The binder covers a mostly helical surface of a RecJ-domain phosphoesterase from Desulfurococcus, where hydrophobic side chains lie among polar and charged ones, with a strand and several loops at the edges. It is a 64-residue minibinder made of two helices and a C-terminal tail. Every structure and outcome described here is computed, and none is measured.

Target sequence: MGRADLVSLITKNKSIRILTDTSLDSLLAAGILMKTLREHNFTVRVTLDAKTVIDERDFPTIMINLPPLNQSMHASISYERDHTATGSVASTLDDLFALEWWDKALSIVAGLYRGLYDFKEGKFKGVEDRILRELLDNKKLEEAPTLPRAWGIKRVGFVSAFRRTLIPFMQGFTGNPDSIRGLASKVFGKDPDQLRNIDASNEKELDLLLNFLMELAKALNLSINELSNKILGDFVIPPDVFGELELQLSEAMGGLLVFGSLFKDSPLHVVSVSLDPSILPSILSIYDSYIDEASSVLGMVIPEWLAKRGDYIDVEEYFERPGLIVDILADLNALPPNKPVSILYNGQRVTELRELLRIGVKPEEAYTLCDEVQLCVVKQ

Starting binder sequence: MDIRELFLKLFKIIAEKLEELQKRKDEGGDDKEYRKERREIIEMFSELLIIFLMAFGVIEFYSR

Backbone model:
Amino acid sequence: MGRADLVSLITKNKSIRILTDTSLDSLLAAGILMKTLREHNFTVRVTLDAKTVIDERDFPTIMINLPPLNQSMHASISYERDHTATGSVASTLDDLFALEWWDKALSIVAGLYRGLYDFKEGKFKGVEDRILRELLDNKKLEEAPTLPRAWGIKRVGFVSAFRRTLIPFMQGFTGNPDSIRGLASKVFGKDPDQLRNIDASNEKELDLLLNFLMELAKALNLSINELSNKILGDFVIPPDVFGELELQLSEAMGGLLVFGSLFKDSPLHVVSVSLDPSILPSILSIYDSYIDEASSVLGMVIPEWLAKRGDYIDVEEYFERPGLIVDILADLNALPPNKPVSILYNGQRVTELRELLRIGVKPEEAYTLCDEVQLCVVKQ
Amino acid sequence: MDIRELFLKLFKIIAEKLEELQKRKDEGGDDKEYRKERREIIEMFSELLIIFLMAFGVIEFYSR
Repeated sequence: MGRADLVSLITKNKSIRILTDTSLDSLLAAGILMKTLREHNFTVRVTLDAKTVIDERDFPTIMINLPPLNQSMHASISYERDHTATGSVASTLDDLFALEWWDKALSIVAGLYRGLYDFKEGKFKGVEDRILRELLDNKKLEEAPTLPRAWGIKRVGFVSAFRRTLIPFMQGFTGNPDSIRGLASKVFGKDPDQLRNIDASNEKELDLLLNFLMELAKALNLSINELSNKILGDFVIPPDVFGELELQLSEAMGGLLVFGSLFKDSPLHVVSVSLDPSILPSILSIYDSYIDEASSVLGMVIPEWLAKRGDYIDVEEYFERPGLIVDILADLNALPPNKPVSILYNGQRVTELRELLRIGVKPEEAYTLCDEVQLCVVKQ
Repeated sequence: MDIRELFLKLFKIIAEKLEELQKRKDEGGDDKEYRKERREIIEMFSELLIIFLMAFGVIEFYSR
């Protein structure tokens, strides 16, 4: 349904608006669409200003994870239970044009973001699996089936990687390096940061990792199977492909999520990552300068908010958008059904357009309630 | 050098400034000064990226 509407829209129109929500999946999909269509002589622009579809309802628009308002002029692309919007866009565009490997790799990042990788089966359920197999076959990506999705595990050491990992959020451990070190010392001995190359090929290190995950699962009140599905199995772009740098896809996801909430207009910056692979290292440098402080704060304020269910989460010193916190709470299955997740920004409680839609505000109303970058003031 | 290459080079320079700032902090720099300089560098990156996206017609400028 969405694929056919997308194909029809781009076949009939050379000037196209892309309007997306601010989820990472939507922003990556928008970037791939924007780049690919511009390369094929379309006039295409990305906007986050939802008022444009109220004001210019008849302009050809691709709506990414947003309800359409015009059945003939709006092509809606949304994630589903078994695939992402990014994967759907990439598969559709690859059939029409030849997509670059980088755009396909970003589809796998989106698949990890939506939690669509099945650790036990070692695959995605939907279109991302075909994209994944192509990338693996062409050696653009390497599978690391026992590598923890802890952010930077191959780069910054075991304790540092787990303390910086916000998704999955490990209450009591995320942002708490002493807690991680204490648990790891119980399992490994005194130097857990020496375990930089945890891989299936080393049975002794794998046993240590699995013992650590068993203790972590107990501490989190999760089964080992539940925790393993959240934290085991990752993908790496090798350095001879990524310009002398090894790229862990879960860290790429995490860096984009953190960066995407730093500034009011950060979602527009995330859209740019598809233009060239070398943009991502710059974004990751910013993430890397922030993540230790940010994770420490989130490690305190997320559990406090879960216990008290206050009106907002105070991270104003670190984040200008609530998007990362929305994604953390979604991972925890802790999104309030009738109240938008919000933070303080300039003394006001702000949420995102996707939160208004999630709690049931009708699209035609919701599209008028937010600013040009989908920040929305929450009254009282 | 085309304008895309110029912007990518400028982005790399900003990332290098963050690395230099982190090194100074690790050598005993003041936390308050570090956070101020970090914010200034990151804001410059954000502004440059927005200018880049507008220059290539990726986003629209909205007057209001």

Each step makes one or more substitutions in the template, meaning the best design so far, and is compared with it. The starting binder is the first template.

What does L49I do in the binder's second helix?

Result: Predicted affinity is about the same, and the template keeps Leu49. Both leucine and isoleucine rest against the target's His269, so moving the branch point appears to matter little. Elsewhere, the binder's Tyr34 gains a hydrogen bond to the backbone of target Ser289, while its Ser46 loses one to target Asp265.

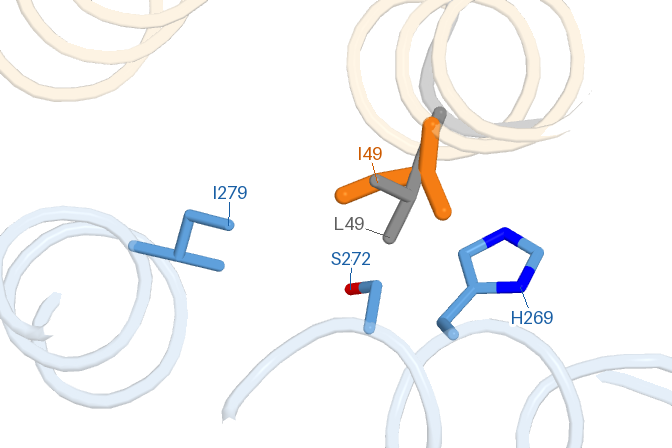
L49I beside target His269, Ser272 and Ile279, with the old side chain in gray, the new one in orange and the target's residues in blue. Throughout, dashed lines are the polar contacts of just the one model drawn; the text counts only contacts that most of the models share.

How does the binder respond to L8M+L18D+E43Q+F56Y?

Result: Predicted affinity is far lower, and the substitutions are dropped. The variant cannot be placed reliably on the target, so only the old contacts are informative. In the first helix, Leu8 lies against target Asp276 and Ile279, and Leu18 against Ile286. In the second, Glu43 grazes target Phe263, and the backbone of Phe56 hydrogen-bonds to target Arg38. Putting a charged aspartate against an isoleucine is a plausible cost, but no substitution can be singled out.

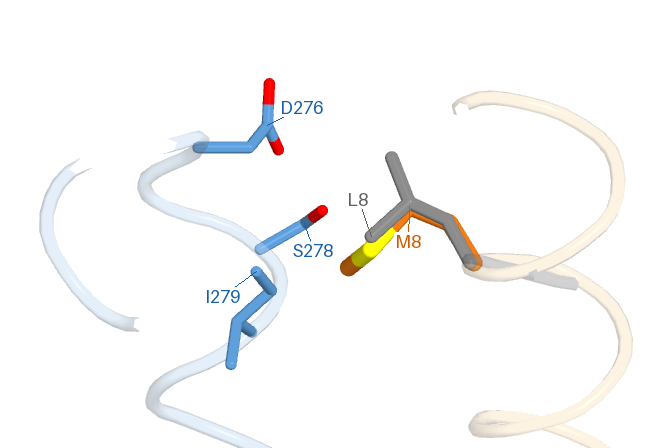
L8M near target Asp276, Ser278 and Ile279, with the variant superimposed on the earlier design's pose.

What follows from R38H+F56D+E60M+Y62Q?

Result: The combination is predicted to impair binding, and the template stands. Again the model finds no dependable placement. The binder's Arg38 normally forms a salt bridge with target Glu293, hydrogen-bonds to the backbone of Ser289 and leans on Tyr290. Histidine, shorter and mostly neutral, would struggle to do the same. However, the variant also replaces the binder's Phe56, whose backbone meets target Arg38, its Glu60, which touches target Arg45, and its Tyr62, which has no consistent partner here. Any of these changes could contribute.

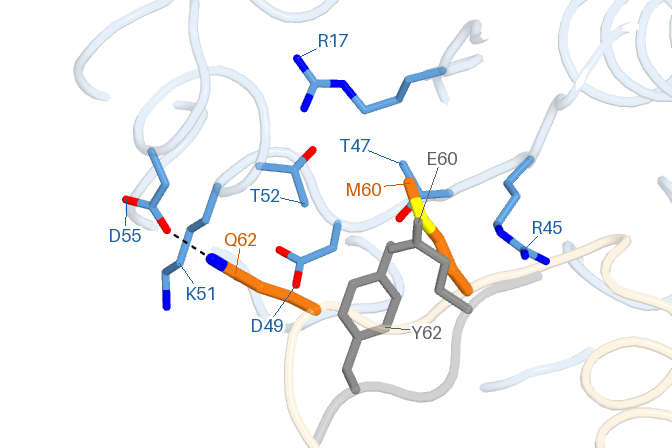
E60M+Y62Q, with target residues including Arg45, Thr47, Asp49 and Lys51.

What happens with I42S, midway along the second helix?

Result: Predicted affinity is far higher, and this variant becomes the template. Serine touches the same target residues as isoleucine: Phe263, Ile286 and Tyr290. New hydrogen bonds appear nearby, from the binder's Tyr34 to the backbone of target Ser289 and from the backbone of its Ser46 to target His269. A hydrophobic patch might seem to call for isoleucine, but the likely reading is that space is tight and a smaller side chain lets the helix seat better.

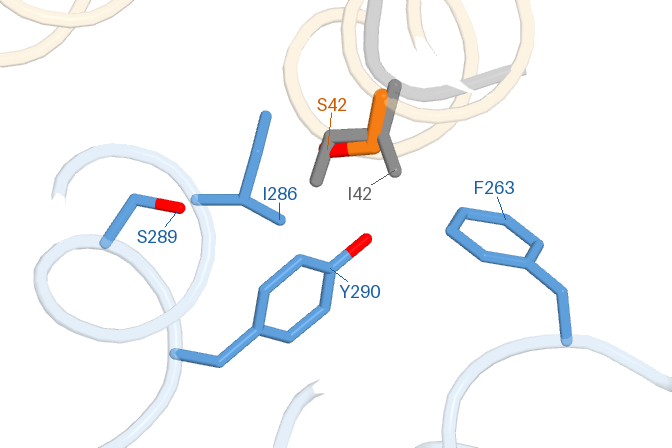
I42S among target Phe263, Ile286, Ser289 and Tyr290.

What is the effect of S46G, one helical turn further on?

Result: This substitution is computed to be unfavorable, so Ser46 stays. The serine contacts target Phe263 and hydrogen-bonds to Asp265 and His269, whereas glycine retains only the backbone bond to His269. The binder's Arg39 and Glu43 also lose touch with target Phe263, and its Ser42 with Tyr290. The missing hydroxyl probably matters, and glycine's flexibility may loosen the helix as well.

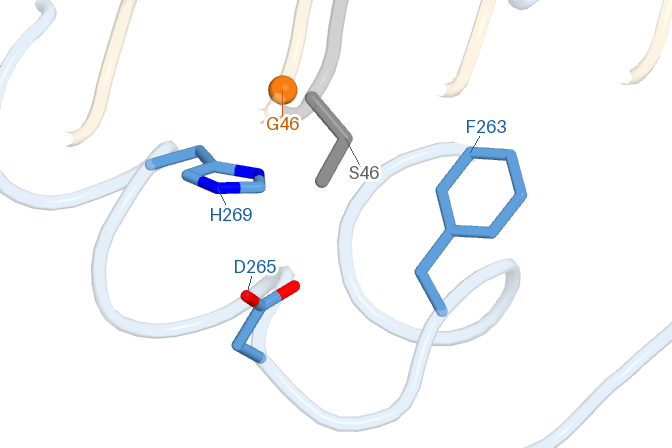
S46G next to target Phe263, Asp265 and His269.

How does I50T fare, further along the same helix?

Result: It is predicted to improve binding and is carried forward. Isoleucine lies against target Asp265, Leu268 and His269, and threonine exchanges that packing for a hydrogen bond to His269. The binder also gains hydrogen bonds from Glu19 to target Ser285 and from Ser42 to target Tyr290. Threonine may sit more comfortably by the polar aspartate and histidine, though the benefit could also come from these wider adjustments.

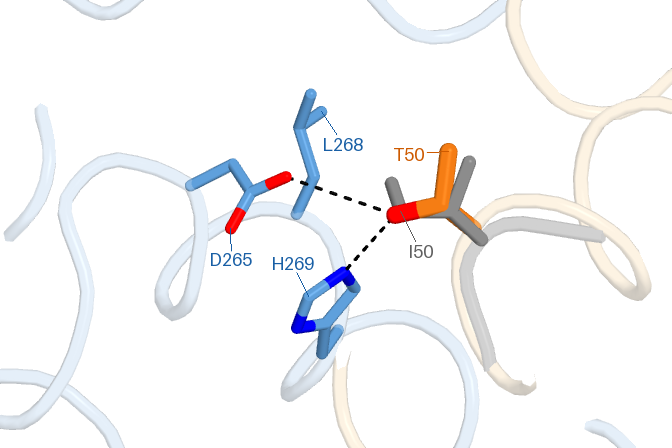
I50T with target Asp265, Leu268 and His269.

What comes of D2T+S46N?

Result: The pair is superior by the score, and both substitutions enter the template. Position 2, at the binder's N-terminus, makes no lasting contact as either aspartate or threonine. In the outgoing template, Ser46 hydrogen-bonds to target His269 but no longer to Asp265. Asparagine reaches both and stays against Phe263, while the binder's Leu53 gains contact with target Val271. The contacts point toward position 46, although this step alone cannot separate the substitutions.

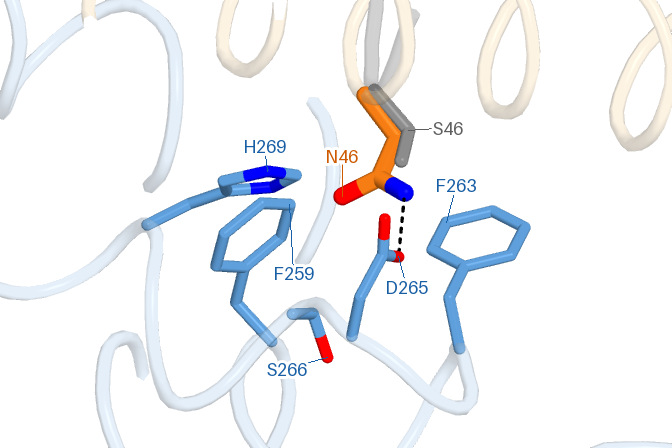
S46N surrounded by target Phe259, Phe263, Asp265, Ser266 and His269.

What does N46S do when the binder's Thr2 is left in place?

Result: Predicted affinity is lower, and the template keeps Asn46. Serine still meets target Phe263 and His269 but misses the hydrogen bond to Asp265. The binder's Phe52 also loses contact with target Ile279, and its Leu53 with Val271. Because only position 46 changes, this step shows that asparagine itself is favored, probably because its longer amide side chain can span the target's aspartate and histidine.

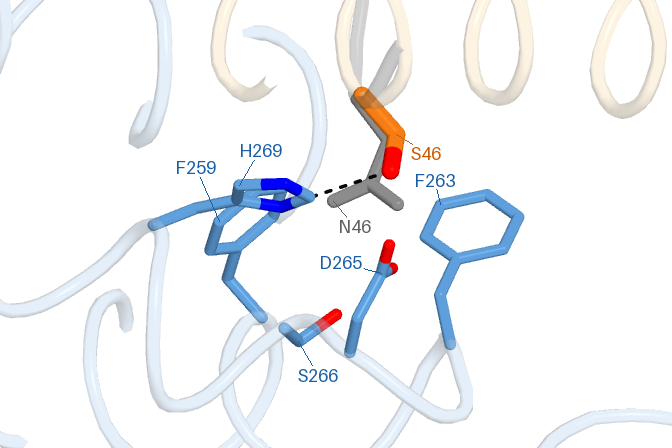
N46S in the site formed by target Phe259, Phe263, Asp265, Ser266 and His269.

How does the charge reversal R39D play out in the second helix?

Result: It is computed to be roughly neutral, and Arg39 remains. The arginine forms a salt bridge with target Glu320, hydrogen-bonds to the backbones of Leu262 and Tyr318, and rests on Phe263. Aspartate gives all this up for a hydrogen bond to target Tyr290, which loses its bond to the binder's Ser42. The contacts do not explain why so little changes. Perhaps the arginine's polar interactions are worth little in competition with water.

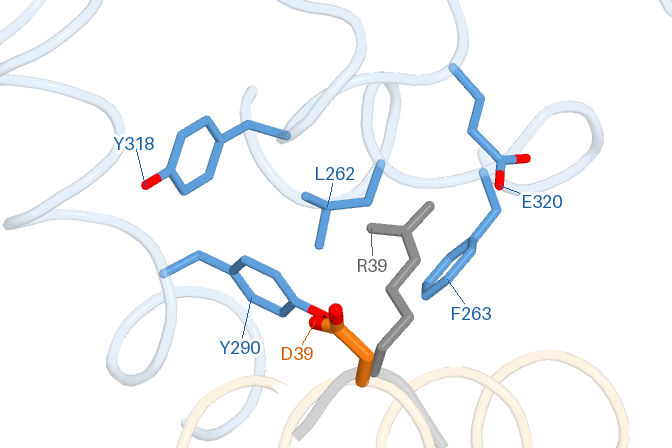
R39D near target Leu262, Phe263, Tyr290, Tyr318 and Glu320.

And Q22T, in the first helix?

Result: The variant is level with the template by the score and is not adopted. Glutamine has no regular partner on the target, and threonine only brushes Ser289. The position seems too peripheral for an exchange of neutral polar side chains to register.

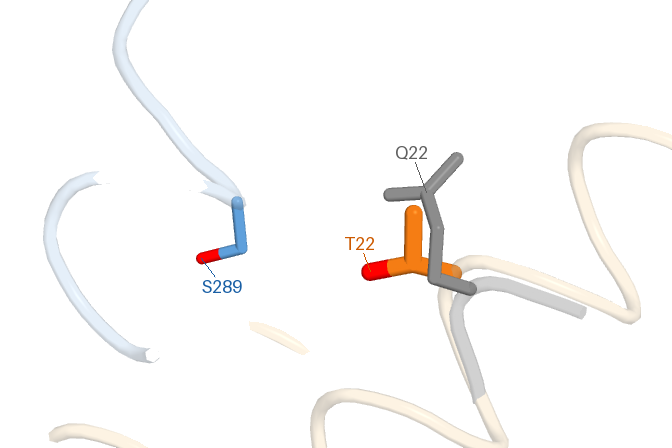
Q22T near target Ser289.

What happens when adjacent positions change in F45L+N46W?

Result: The pair is computed to be strongly unfavorable and is discarded. The binder's Phe45 fills a largely hydrophobic hollow formed by target Phe259, Ser282, Ile283 and Ile286, where leucine reaches only Ser282 and Ile286. Tryptophan at position 46 presses against target Asp265 and His269 without asparagine's hydrogen bonds, and leaves Phe263. The binder's Ser42 also parts from target Tyr290. An underfilled hollow and a crowded polar site are both plausible causes, and their shares are unknown.

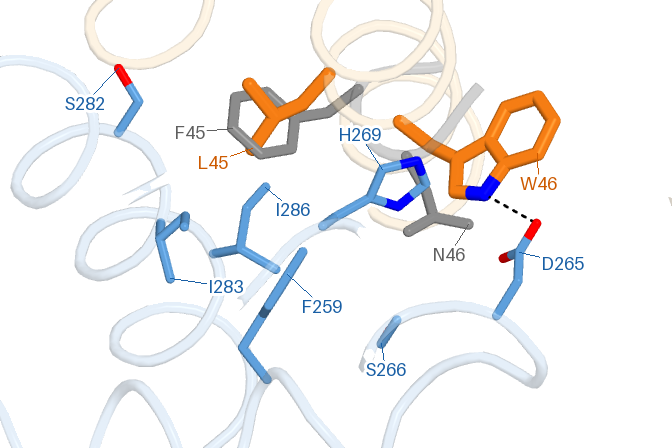
F45L+N46W with target residues including Phe259, Asp265, His269, Ile283 and Ile286.

What does L8W bring to the first helix?

Result: Predicted affinity is far lower, so Leu8 is retained. Leucine contacts target Asp276 and Ile279. Tryptophan hydrogen-bonds to Asp276 and touches Ser278, but no longer meets Ile279. The binder also loses the bond from Arg4 to the backbone of target Leu275, the contact of Ala15 with Ser282, and the bond from Ser42 to Tyr290. The large ring probably shifts the helix, at a cost that new contacts, including a salt bridge from binder Lys25 to target Glu293, do not repay.

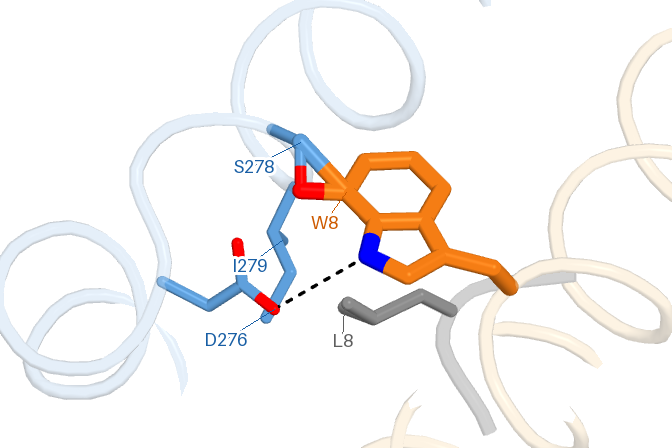
L8W beside target Asp276, Ser278 and Ile279.

How does L18V+Y34F+T50F+G57D compare with the template?

Result: Together these substitutions are predicted to improve binding, and all are carried forward. In the tail, Gly57 only skims target Val44 and Arg45, whereas aspartate forms a salt bridge with Arg45 and a backbone hydrogen bond to target Arg38. The binder's Val18 keeps leucine's contact with target Ile286 and trades Ser289 for Ser285. Its Phe34 settles on target Ser289, which the tyrosine touches only lightly in the outgoing template.

At position 50, phenylalanine gives up threonine's hydrogen bonds to target Asp265 and His269 and hardly reaches the histidine, so those bonds appear dispensable in this combination. The binder's Arg35 meanwhile gains a salt bridge with target Glu317. The charge pairing at Asp57 is an attractive explanation, but no variant tests it alone.

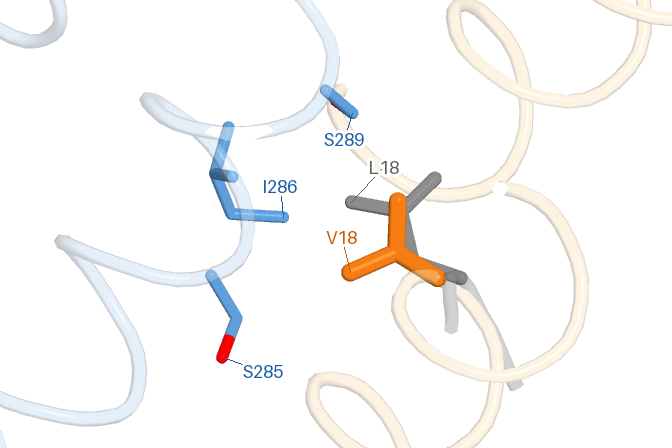
L18V against target Ser285, Ile286 and Ser289.

What does Q22T+R39D do on this template?

Result: Predicted affinity is essentially unchanged, and neither substitution is kept. Position 22 only grazes target Asp288 and Ser289 with either side chain. Asp39 again exchanges arginine's contacts with target Phe263 and Glu320 for a hydrogen bond to Tyr290, and the binder's Arg35 loses its salt bridge with target Glu317. As when they are made separately, both changes seem to be tolerated.

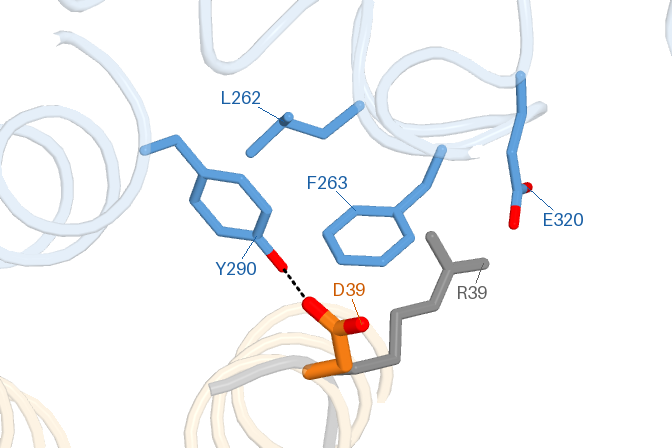
R39D with target Leu262, Phe263, Tyr290 and Glu320.

The best design overall carries D2T+L18V+Y34F+I42S+S46N+I50F+G57D. Its predicted affinity is far higher than that of the starting binder, and its interface is modelled with confidence.

Final binder sequence: MTIRELFLKLFKIIAEKVEELQKRKDEGGDDKEFRKERREISEMFNELLFIFLMAFDVIEFYSR

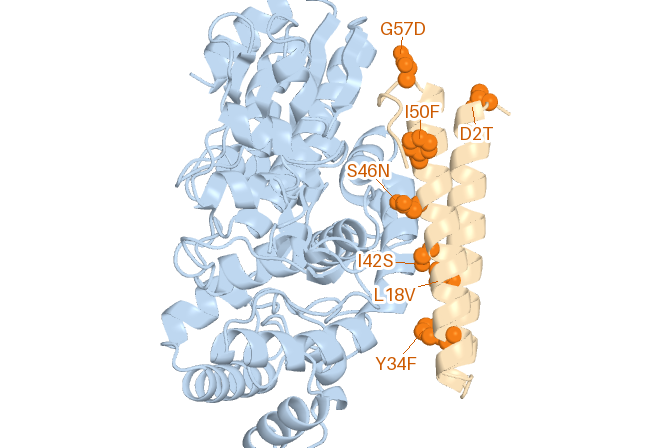
The whole final complex, with the target in pale blue, the binder in pale orange and the side chains that differ from the start as orange spheres.

What, then, does this target want from a binder?

The predictions favor a second helix that fits closely against the target. The clearest preferences are a small serine at binder position 42, facing target Phe263, Ile286 and Tyr290, and asparagine at 46, bonding to target Asp265 and His269. Hydrophobic side chains complete the modelled core: the binder's Phe45 in the hollow by target Phe259 and Ile283, its Leu49 (isoleucine also serves) on His269, and its Leu8, Phe11 and Phe52 on Ile279. At position 50, threonine is favored over isoleucine, and phenylalanine is accepted alongside other changes.

Around the edge, the best model pairs opposite charges: binder Arg4 with target Asp276, binder Arg35 and Arg38 with target Glu293, and binder Asp57 with target Arg45. The tail's Val58 also makes a backbone hydrogen bond with target Val46. None of these positions is varied alone, and the tolerance of aspartate at 39 warns that a modelled salt bridge need not add much.

The predictions argue against tryptophan at binder position 8, isoleucine at 42, and glycine or serine in place of Asn46. Asp18, His38, Leu45 and Trp46 appear only in unfavorable combinations and deserve caution. Overall, the computed results favor side chains sized to the available space, with polar groups placed where they can reach their partners.